The starting design is a 64-residue minibinder whose three helices sit against a mostly helical patch of the peptidoglycan-associated lipoprotein Pal from Nitrospirota.

Target: MPIRDVFFDYDQFVIRSDAVPVLTQNATLLLNHYSDRSIVIEGHCDERGTQAYNLVLGKRRAQAVKEYLQDLGVPAERMEIVSYGKERPFCTEHSLQCWQQNRRAHFVLK

Starting binder: QPLYSLEGFDPSDRELLEGLLRALARDDAPAAVKYFELLTTEGSVSDNKAFRAAKEFDEEQQRQ

Co-folded model of the target and the binder:
Amino acid sequence: MPIRDVFFDYDQFVIRSDAVPVLTQNATLLLNHYSDRSIVIEGHCDERGTQAYNLVLGKRRAQAVKEYLQDLGVPAERMEIVSYGKERPFCTEHSLQCWQQNRRAHFVLK
Amino acid sequence: QPLYSLEGFDPSDRELLEGLLRALARDDAPAAVKYFELLTTEGSVSDNKAFRAAKEFDEEQQRQ
Repeated sequence: MPIRDVFFDYDQFVIRSDAVPVLTQNATLLLNHYSDRSIVIEGHCDERGTQAYNLVLGKRRAQAVKEYLQDLGVPAERMEIVSYGKERPFCTEHSLQCWQQNRRAHFVLK
Repeated sequence: QPLYSLEGFDPSDRELLEGLLRALARDDAPAAVKYFELLTTEGSVSDNKAFRAAKEFDEEQQRQ
């Protein structure tokens, strides 16, 4: 069962309402199915803005997700955060759809 | 241009905030993240407040 990504609105780090069921399922998987694993939470941004600002925004996005999972019971020591800002795009087209795809927190099982 | 106002921050956080804002001004992404982390782990600034400072500074730079 994969740990699913969650998505953000432009220039925001607020957990969207559609992310809540996804993060709830992710927490359940981490606590039960993957109980002996750790994850890296990667923060990602669309291309707009500077590299430095987006690296900070990505960090804040990953931190928000970590905080949410901690509140759901996932121990902090099982979660690392990293930001890639706009340096690791999932989609490279200059479109609203592509930019939405890049505004995400991505999960990697260690 | 003077740096972003420090009025809302404790004096003990000033050096870290200045580091963050200077890194943003020169688009030094590794330094910006380093100072953001230090401000929120070694300093007394919440993640929300630190990010708000970064966002306001970035918006001011965009207006130029």

The binder's L24, A29, V33, F36 and F51 cover a surface built around target A52, Y53, L55 and V56. Binder D27 hydrogen-bonds to the target backbone, while binder E37 and K55 form salt bridges with target K59 and D11, respectively. All structures and outcomes here are computed, and none has been measured. Each round modifies the incumbent, the best design so far.

## Round 1

Problem: Binder D10 lies in a loop with no steady target contact. D47, in helix 3, rests against target R60, close to the like charge of E67. What happens to affinity with D10→S/D47→P?

Solution: Predicted affinity rises sharply, and this variant becomes the incumbent. S10 stays off the interface, and P47 keeps the R60 contact. Relief of repulsion from target E67 may contribute, but this round cannot separate the substitutions.

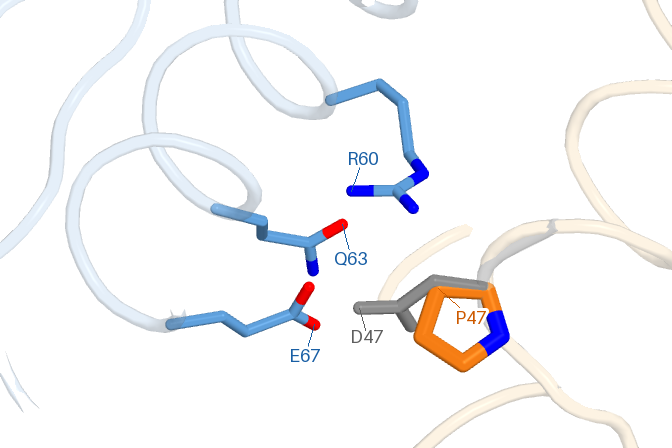
D47→P is shown with the old side chain in gray, the new one in orange, and target R60, Q63 and E67 in blue. These views use one predicted model apiece and draw its polar contacts as dashes; the discussion ignores those that don't recur across predictions.

## Round 2

Problem: In helix 3, binder N48 touches target F13 and hydrogen-bonds to R60, while binder K55 pairs with target D11. Could you say whether N48→T/K55→R is a favourable change?

Solution: No, it is predicted to be strongly unfavourable, and the incumbent stays. The variant has no reliable placement on Pal. Threonine may be unable to reproduce asparagine's hydrogen bond, though either substitution could be responsible.

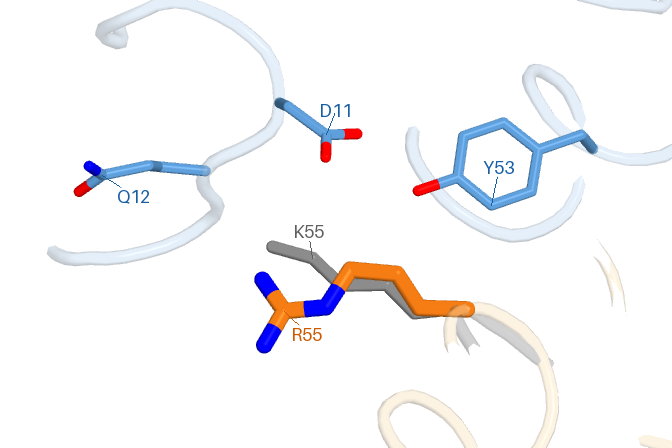
K55→R is shown with target D11, Q12 and Y53.

## Round 3

Problem: Binder A50, also in helix 3, makes no lasting contact with Pal, and K55 still pairs with target D11. Is A50→L/K55→R an upgrade over the incumbent?

Solution: No, it is a large predicted downgrade and is discarded. The binding mode is uncertain, so contacts offer no explanation. One possibility is that leucine crowds the binder's own fold.

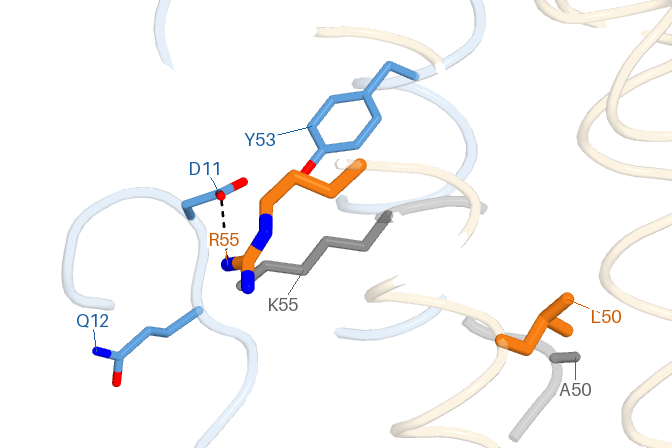
A50→L/K55→R is shown with target D11, Q12 and Y53.

## Round 4

Problem: K55→R now comes alone, replacing the lysine that bridges to target D11. Label the variant as gain, loss or neutral for binding.

Solution: Neutral, as computed, so the incumbent keeps K55. Arginine preserves the salt bridge and adds a hydrogen bond to the D11 backbone, without clear benefit. This suggests that the losses in rounds 2 and 3 stem from N48→T and A50→L, alone or in combination with arginine.

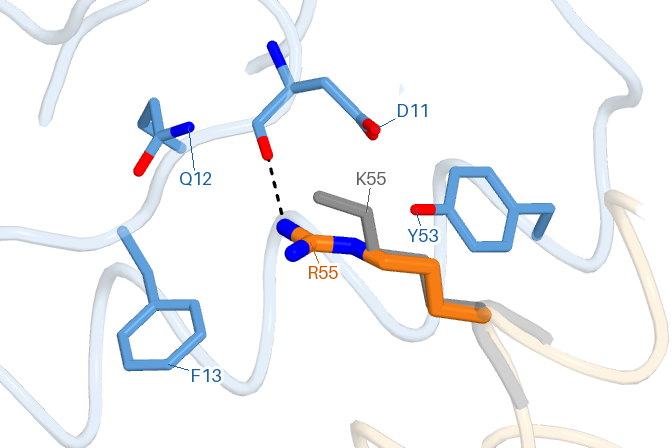
K55→R is shown with target D11, Q12, F13 and Y53.

## Round 5

Problem: Binder A29, in helix 2, nestles against target Q51, A52 and L55. In helix 3, A54 grazes target Y53 and D58 leans on it. Predict the consequence of A29→G/A54→M/D58→M for target engagement.

Solution: Stronger engagement is predicted, and all three substitutions are carried forward. G29 only skims target A52 and L55, M54 covers Y53 and V56, and M58 lies against Y53. Binder F36 and E37 stop packing against target K59, and N48 loses its hydrogen bond to R60. Flexible nonpolar side chains around the tyrosine ring may outweigh those losses, although no substitution is tested alone here.

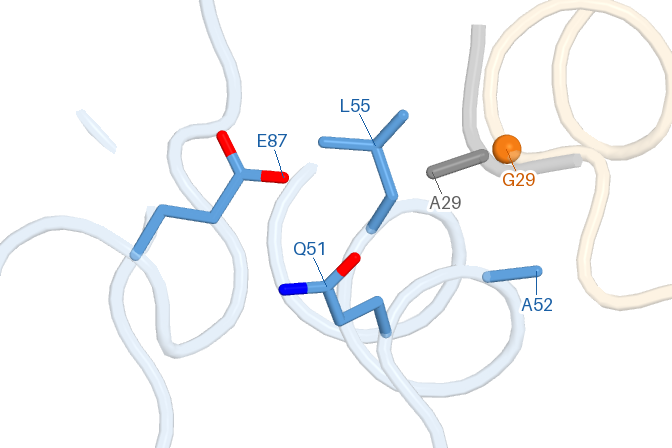
A29→G is shown with target Q51, A52, L55 and E87.

## Round 6

Problem: From its loop, binder D27 hydrogen-bonds to the backbone of target Q51 and A52. In helix 3, P47 touches target R60, and F51 sits among F13, Y53 and L57. Is D27→Q/P47→V/F51→Y harmful or helpful?

Solution: Very harmful, according to the prediction, and the incumbent stands. No dependable complex emerges. Glutamine may be too long for the backbone contact, or tyrosine's hydroxyl may fit poorly in a nonpolar site, but the causes cannot be separated.

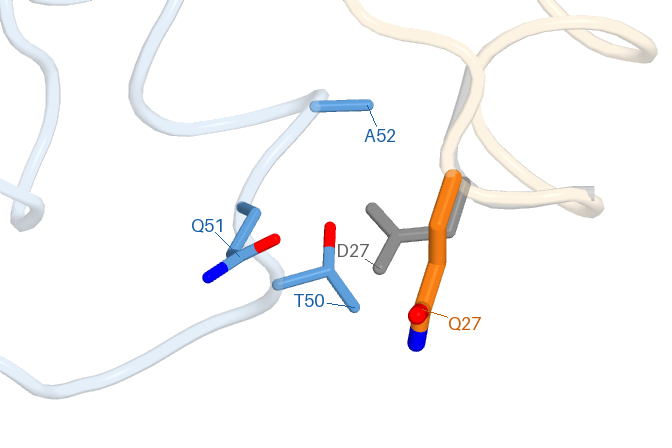
D27→Q is shown with target T50, Q51 and A52, with the variant overlaid on the earlier design's pose.

## Round 7

Problem: Binder D27 holds the target backbone, P47 meets target R60, and K55 both touches and pairs with target D11. What happens to affinity with D27→N/P47→V/K55→L?

Solution: Predicted affinity falls steeply, and the variant is dropped. Its position on Pal is unresolved. Asparagine keeps aspartate's shape without its charge, and leucine cannot form a salt bridge, so separate polar anchors may weaken together.

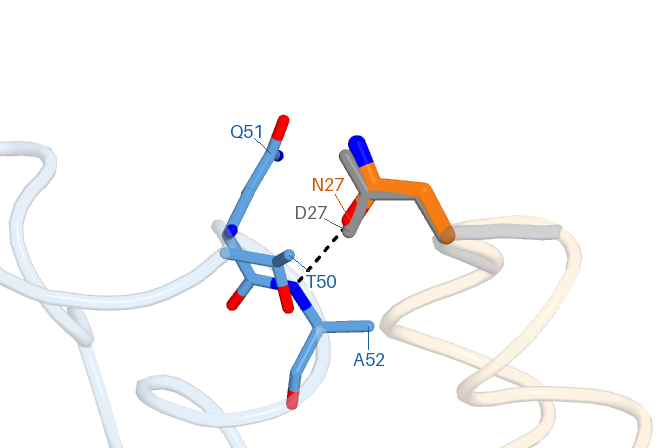
D27→N is shown with target T50, Q51 and A52.

## Round 8

Problem: Binder L24, in helix 1, contacts target A52 and Y53. F36, in helix 2, contacts target V56 and R60, and F51 meets F13, Y53 and L57. Is L24→F/F36→Y/F51→Y a favourable change?

Solution: No, it is computed to be highly unfavourable and is not kept. No trustworthy arrangement is found. All three side chains grow, which may overfill a closely fitted interface.

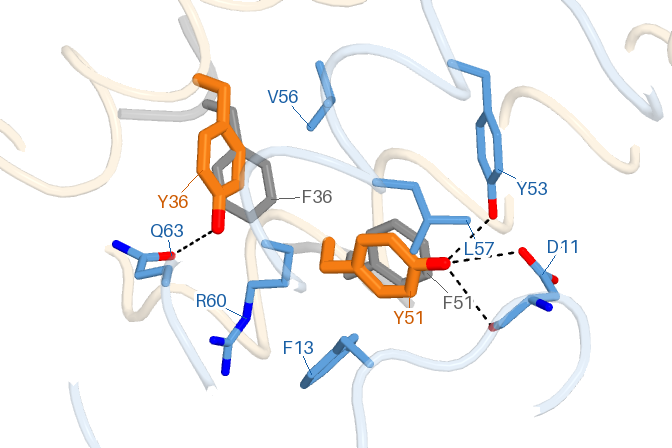
F36→Y/F51→Y is shown with target D11, F13, Y53, V56, L57, R60 and Q63.

## Round 9

Problem: Binder D27 bonds to the backbone of target Q51 and A52, and V33, in helix 2, rests on target L55 and V56. Is D27→T/V33→L an upgrade?

Solution: No, it is a severe predicted downgrade, leaving the incumbent in place. The variant cannot be placed with confidence. Threonine may lose the backbone bonds, or leucine may be too bulky here.

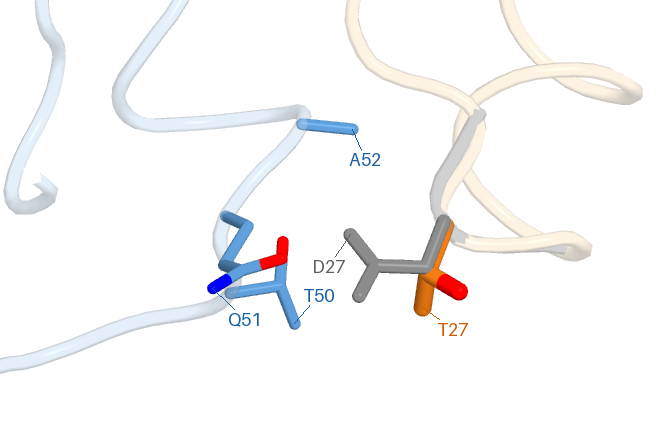
D27→T is shown with target T50, Q51 and A52, with the variant superimposed on the earlier design's pose.

## Round 10

Problem: Binder V33 touches target L55 and V56, and nearby F36 lies across target V56 and R60. Label V33→I/F36→D as gain, loss or neutral.

Solution: A predicted loss, so neither is kept. I33 extends to target K59, while D36 still touches V56 and forms salt bridges with K59 and R60. Binder E37 trades its K59 salt bridge for packing, and P47 trades its R60 packing for a backbone hydrogen bond. The new charge pairs may not repay the loss of an aromatic cover over V56, though isoleucine could share the blame.

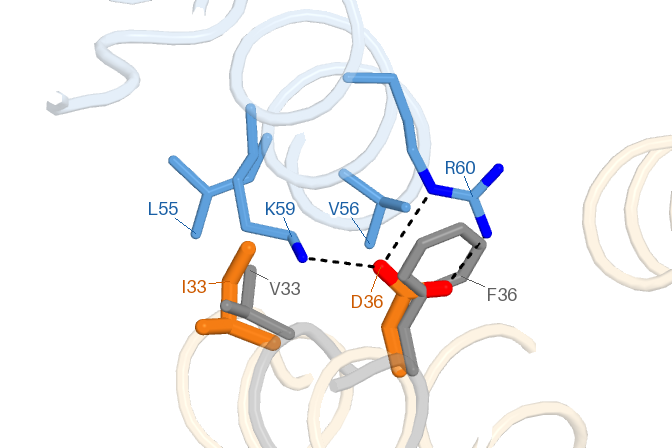
V33→I/F36→D is shown with target L55, V56, K59 and R60.

## Round 11

Problem: Binder D27 engages the backbone of target Q51 and A52, and K55 pairs with target D11. Predict the consequence of D27→S/K55→E for engagement.

Solution: Much weaker engagement is expected, and the incumbent remains. The modelling yields no clear binding mode. Glutamate would plausibly repel target D11, and serine may be too short to replace aspartate.

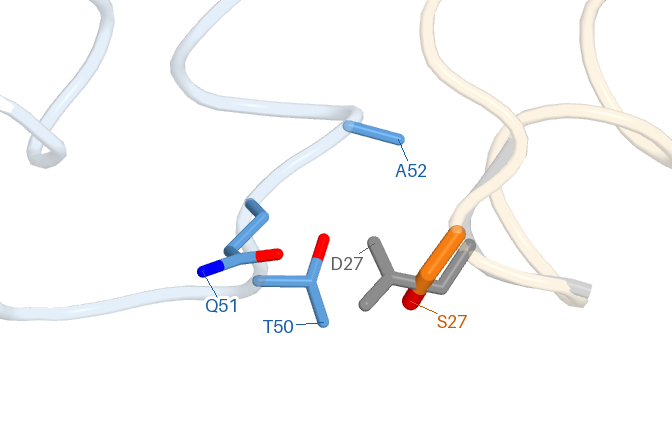
D27→S is shown with target T50, Q51 and A52, with the variant placed in the earlier design's pose.

## Round 12

Problem: Binder L24 lies against target A52 and Y53, A32 in helix 2 brushes target A52 and V56, and N48 touches target F13. Is L24→Y/A32→P/N48→T harmful or helpful?

Solution: It is predicted to be very harmful and is set aside. No reliable interface is available to inspect. Proline may distort helix 2, tyrosine adds bulk, and N48→T is already suspect from rounds 2 and 4.

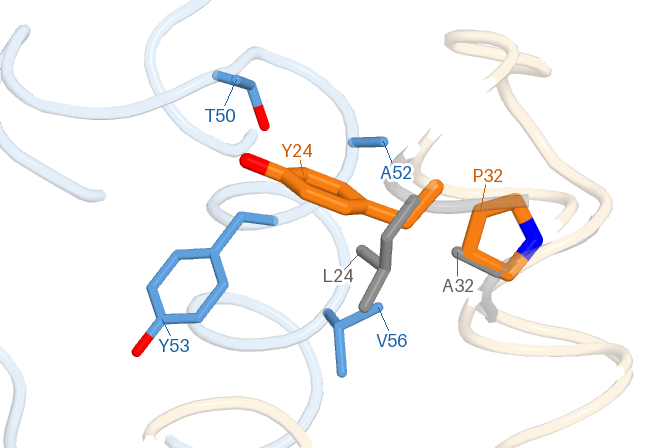
L24→Y/A32→P is shown with target T50, A52, Y53 and V56, with the variant overlaid on the earlier design's pose.

## Round 13

Problem: Binder P47 rests against target R60. What happens to affinity when P47→D restores the starting residue?

Solution: Predicted affinity falls, so proline stays. D47 keeps the packing and adds a salt bridge to R60, and binder F51 gains contact with target V56 and R60, so the contacts do not explain the decline. Proline's rigidity may help set the beginning of helix 3.

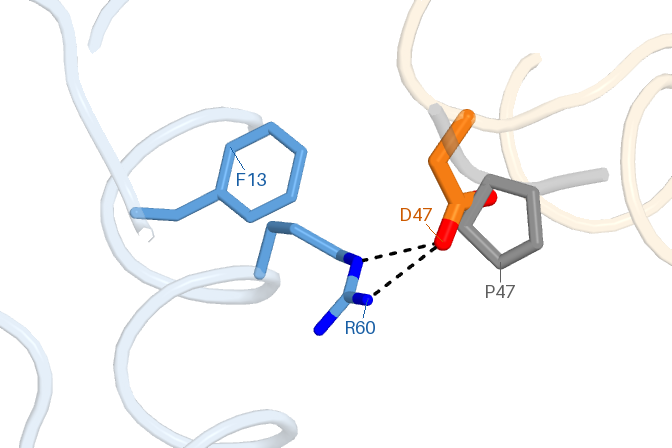
P47→D is shown with target F13 and R60.

## Round 14

Problem: Binder G29 makes only glancing contact with target A52 and L55. Would you call G29→A a favourable change?

Solution: No, the prediction is strongly unfavourable, and glycine is retained. Alanine packs against A52 and L55, and binder E37 regains packing with target K59, so no lost contact accounts for the result. Earlier incumbents tolerate alanine; perhaps, with M54 and M58 present, the binder sits in a way that leaves little room for its methyl group.

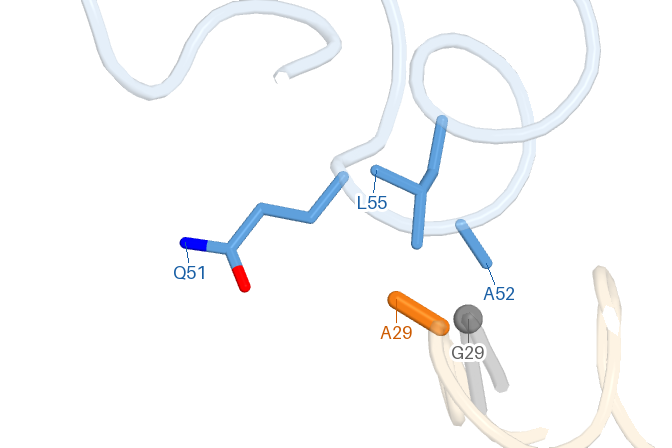
G29→A is shown with target Q51, A52 and L55.

## Round 15

Problem: Binder D28, in the loop, lightly touches target A52, and P30, early in helix 2, grazes target L55. Is D28→A/P30→A an upgrade?

Solution: No, it is a large computed downgrade and is rejected. The variant finds no convincing position on Pal. Since the original residues contribute so little contact, one or both may instead shape the turn that presents binder D27 and G29.

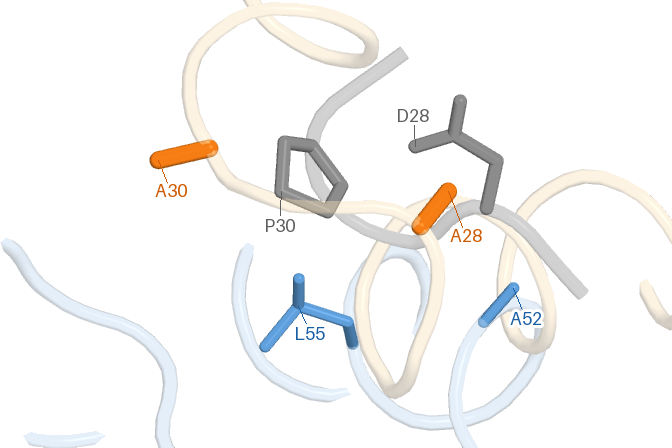
D28→A/P30→A is shown with target A52 and L55, with the variant superimposed on the earlier design's pose.

## Round 16

Problem: Binder F51 fits among target F13, Y53 and L57. Label F51→A as gain, loss or neutral.

Solution: A large predicted loss, so phenylalanine stays. Alanine reaches only F13. Removing the ring probably leaves a hydrophobic hollow unfilled beside Y53 and L57.

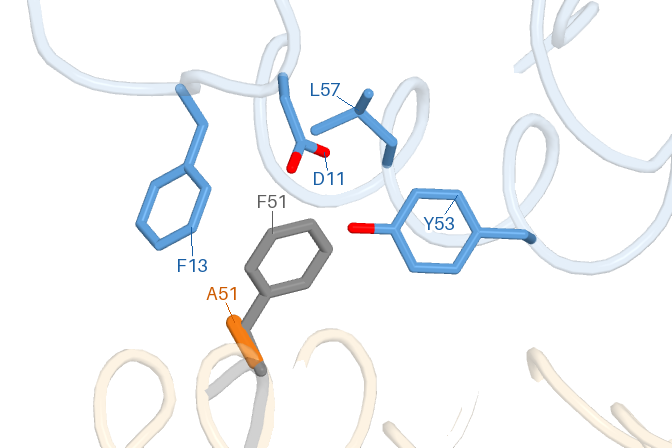
F51→A is shown with target D11, F13, Y53 and L57.

## Round 17

Problem: Binder K55 lies against target D11 and forms a salt bridge with it. Predict the consequence of K55→R for engagement in the present incumbent.

Solution: Stronger engagement is predicted, and the substitution is kept. R55 retains those interactions, hydrogen-bonds to the D11 backbone and leans on target Y53. Binder P47 gains contact with target F13, and F51 with V56 and R60. The same substitution is neutral in round 4, so its benefit appears to depend on the round 5 changes, perhaps because the methionines help seat arginine against Y53.

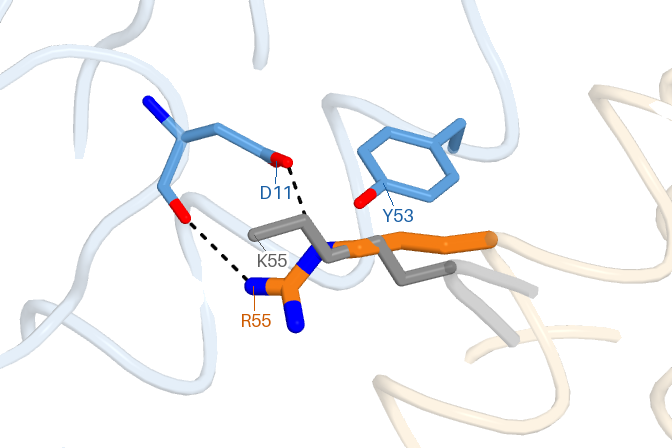
K55→R is shown with target D11 and Y53.

## The final design

The best design overall is the round 17 variant, D10→S/A29→G/D47→P/A54→M/K55→R/D58→M. It is predicted to bind far better than the start, and its interface is modelled with confidence.

Final binder: QPLYSLEGFSPSDRELLEGLLRALARDDGPAAVKYFELLTTEGSVSPNKAFRAMREFMEEQQRQ

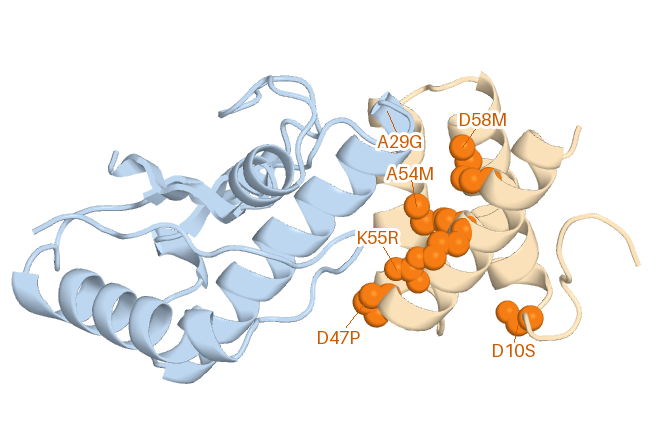
The final complex is shown with the target in pale blue, the binder in pale orange, and side chains that differ from the start as orange spheres.

## What Pal wants from a binder

The predictions favour a fitted nonpolar surface over target A52, Y53, L55, V56 and L57, extending to F13. Binder F51 has the most direct support as an anchor. L24, V33 and F36 complete the surface, along with M54 and M58 around target Y53, though none of these is tested alone.

At the edges, they favour aspartate at binder position 27 against the backbone of target Q51 and A52, and a positive side chain at 55 facing target D11, preferably arginine once G29, M54 and M58 are present. Every variant lacking D27 fares much worse, although each also carries other substitutions. Binder E37 pairs with target K59 but is never varied. Single reversions support glycine at 29 and proline at 47.

The predictions argue against shrinking F51 and, less directly, against enlarging several central side chains together, exchanging F36 for a charge, introducing T48 or L50, or replacing D28 and P30 together. Extra contacts alone are a poor guide on this surface, where a variant can gain a salt bridge and still be predicted to bind less well.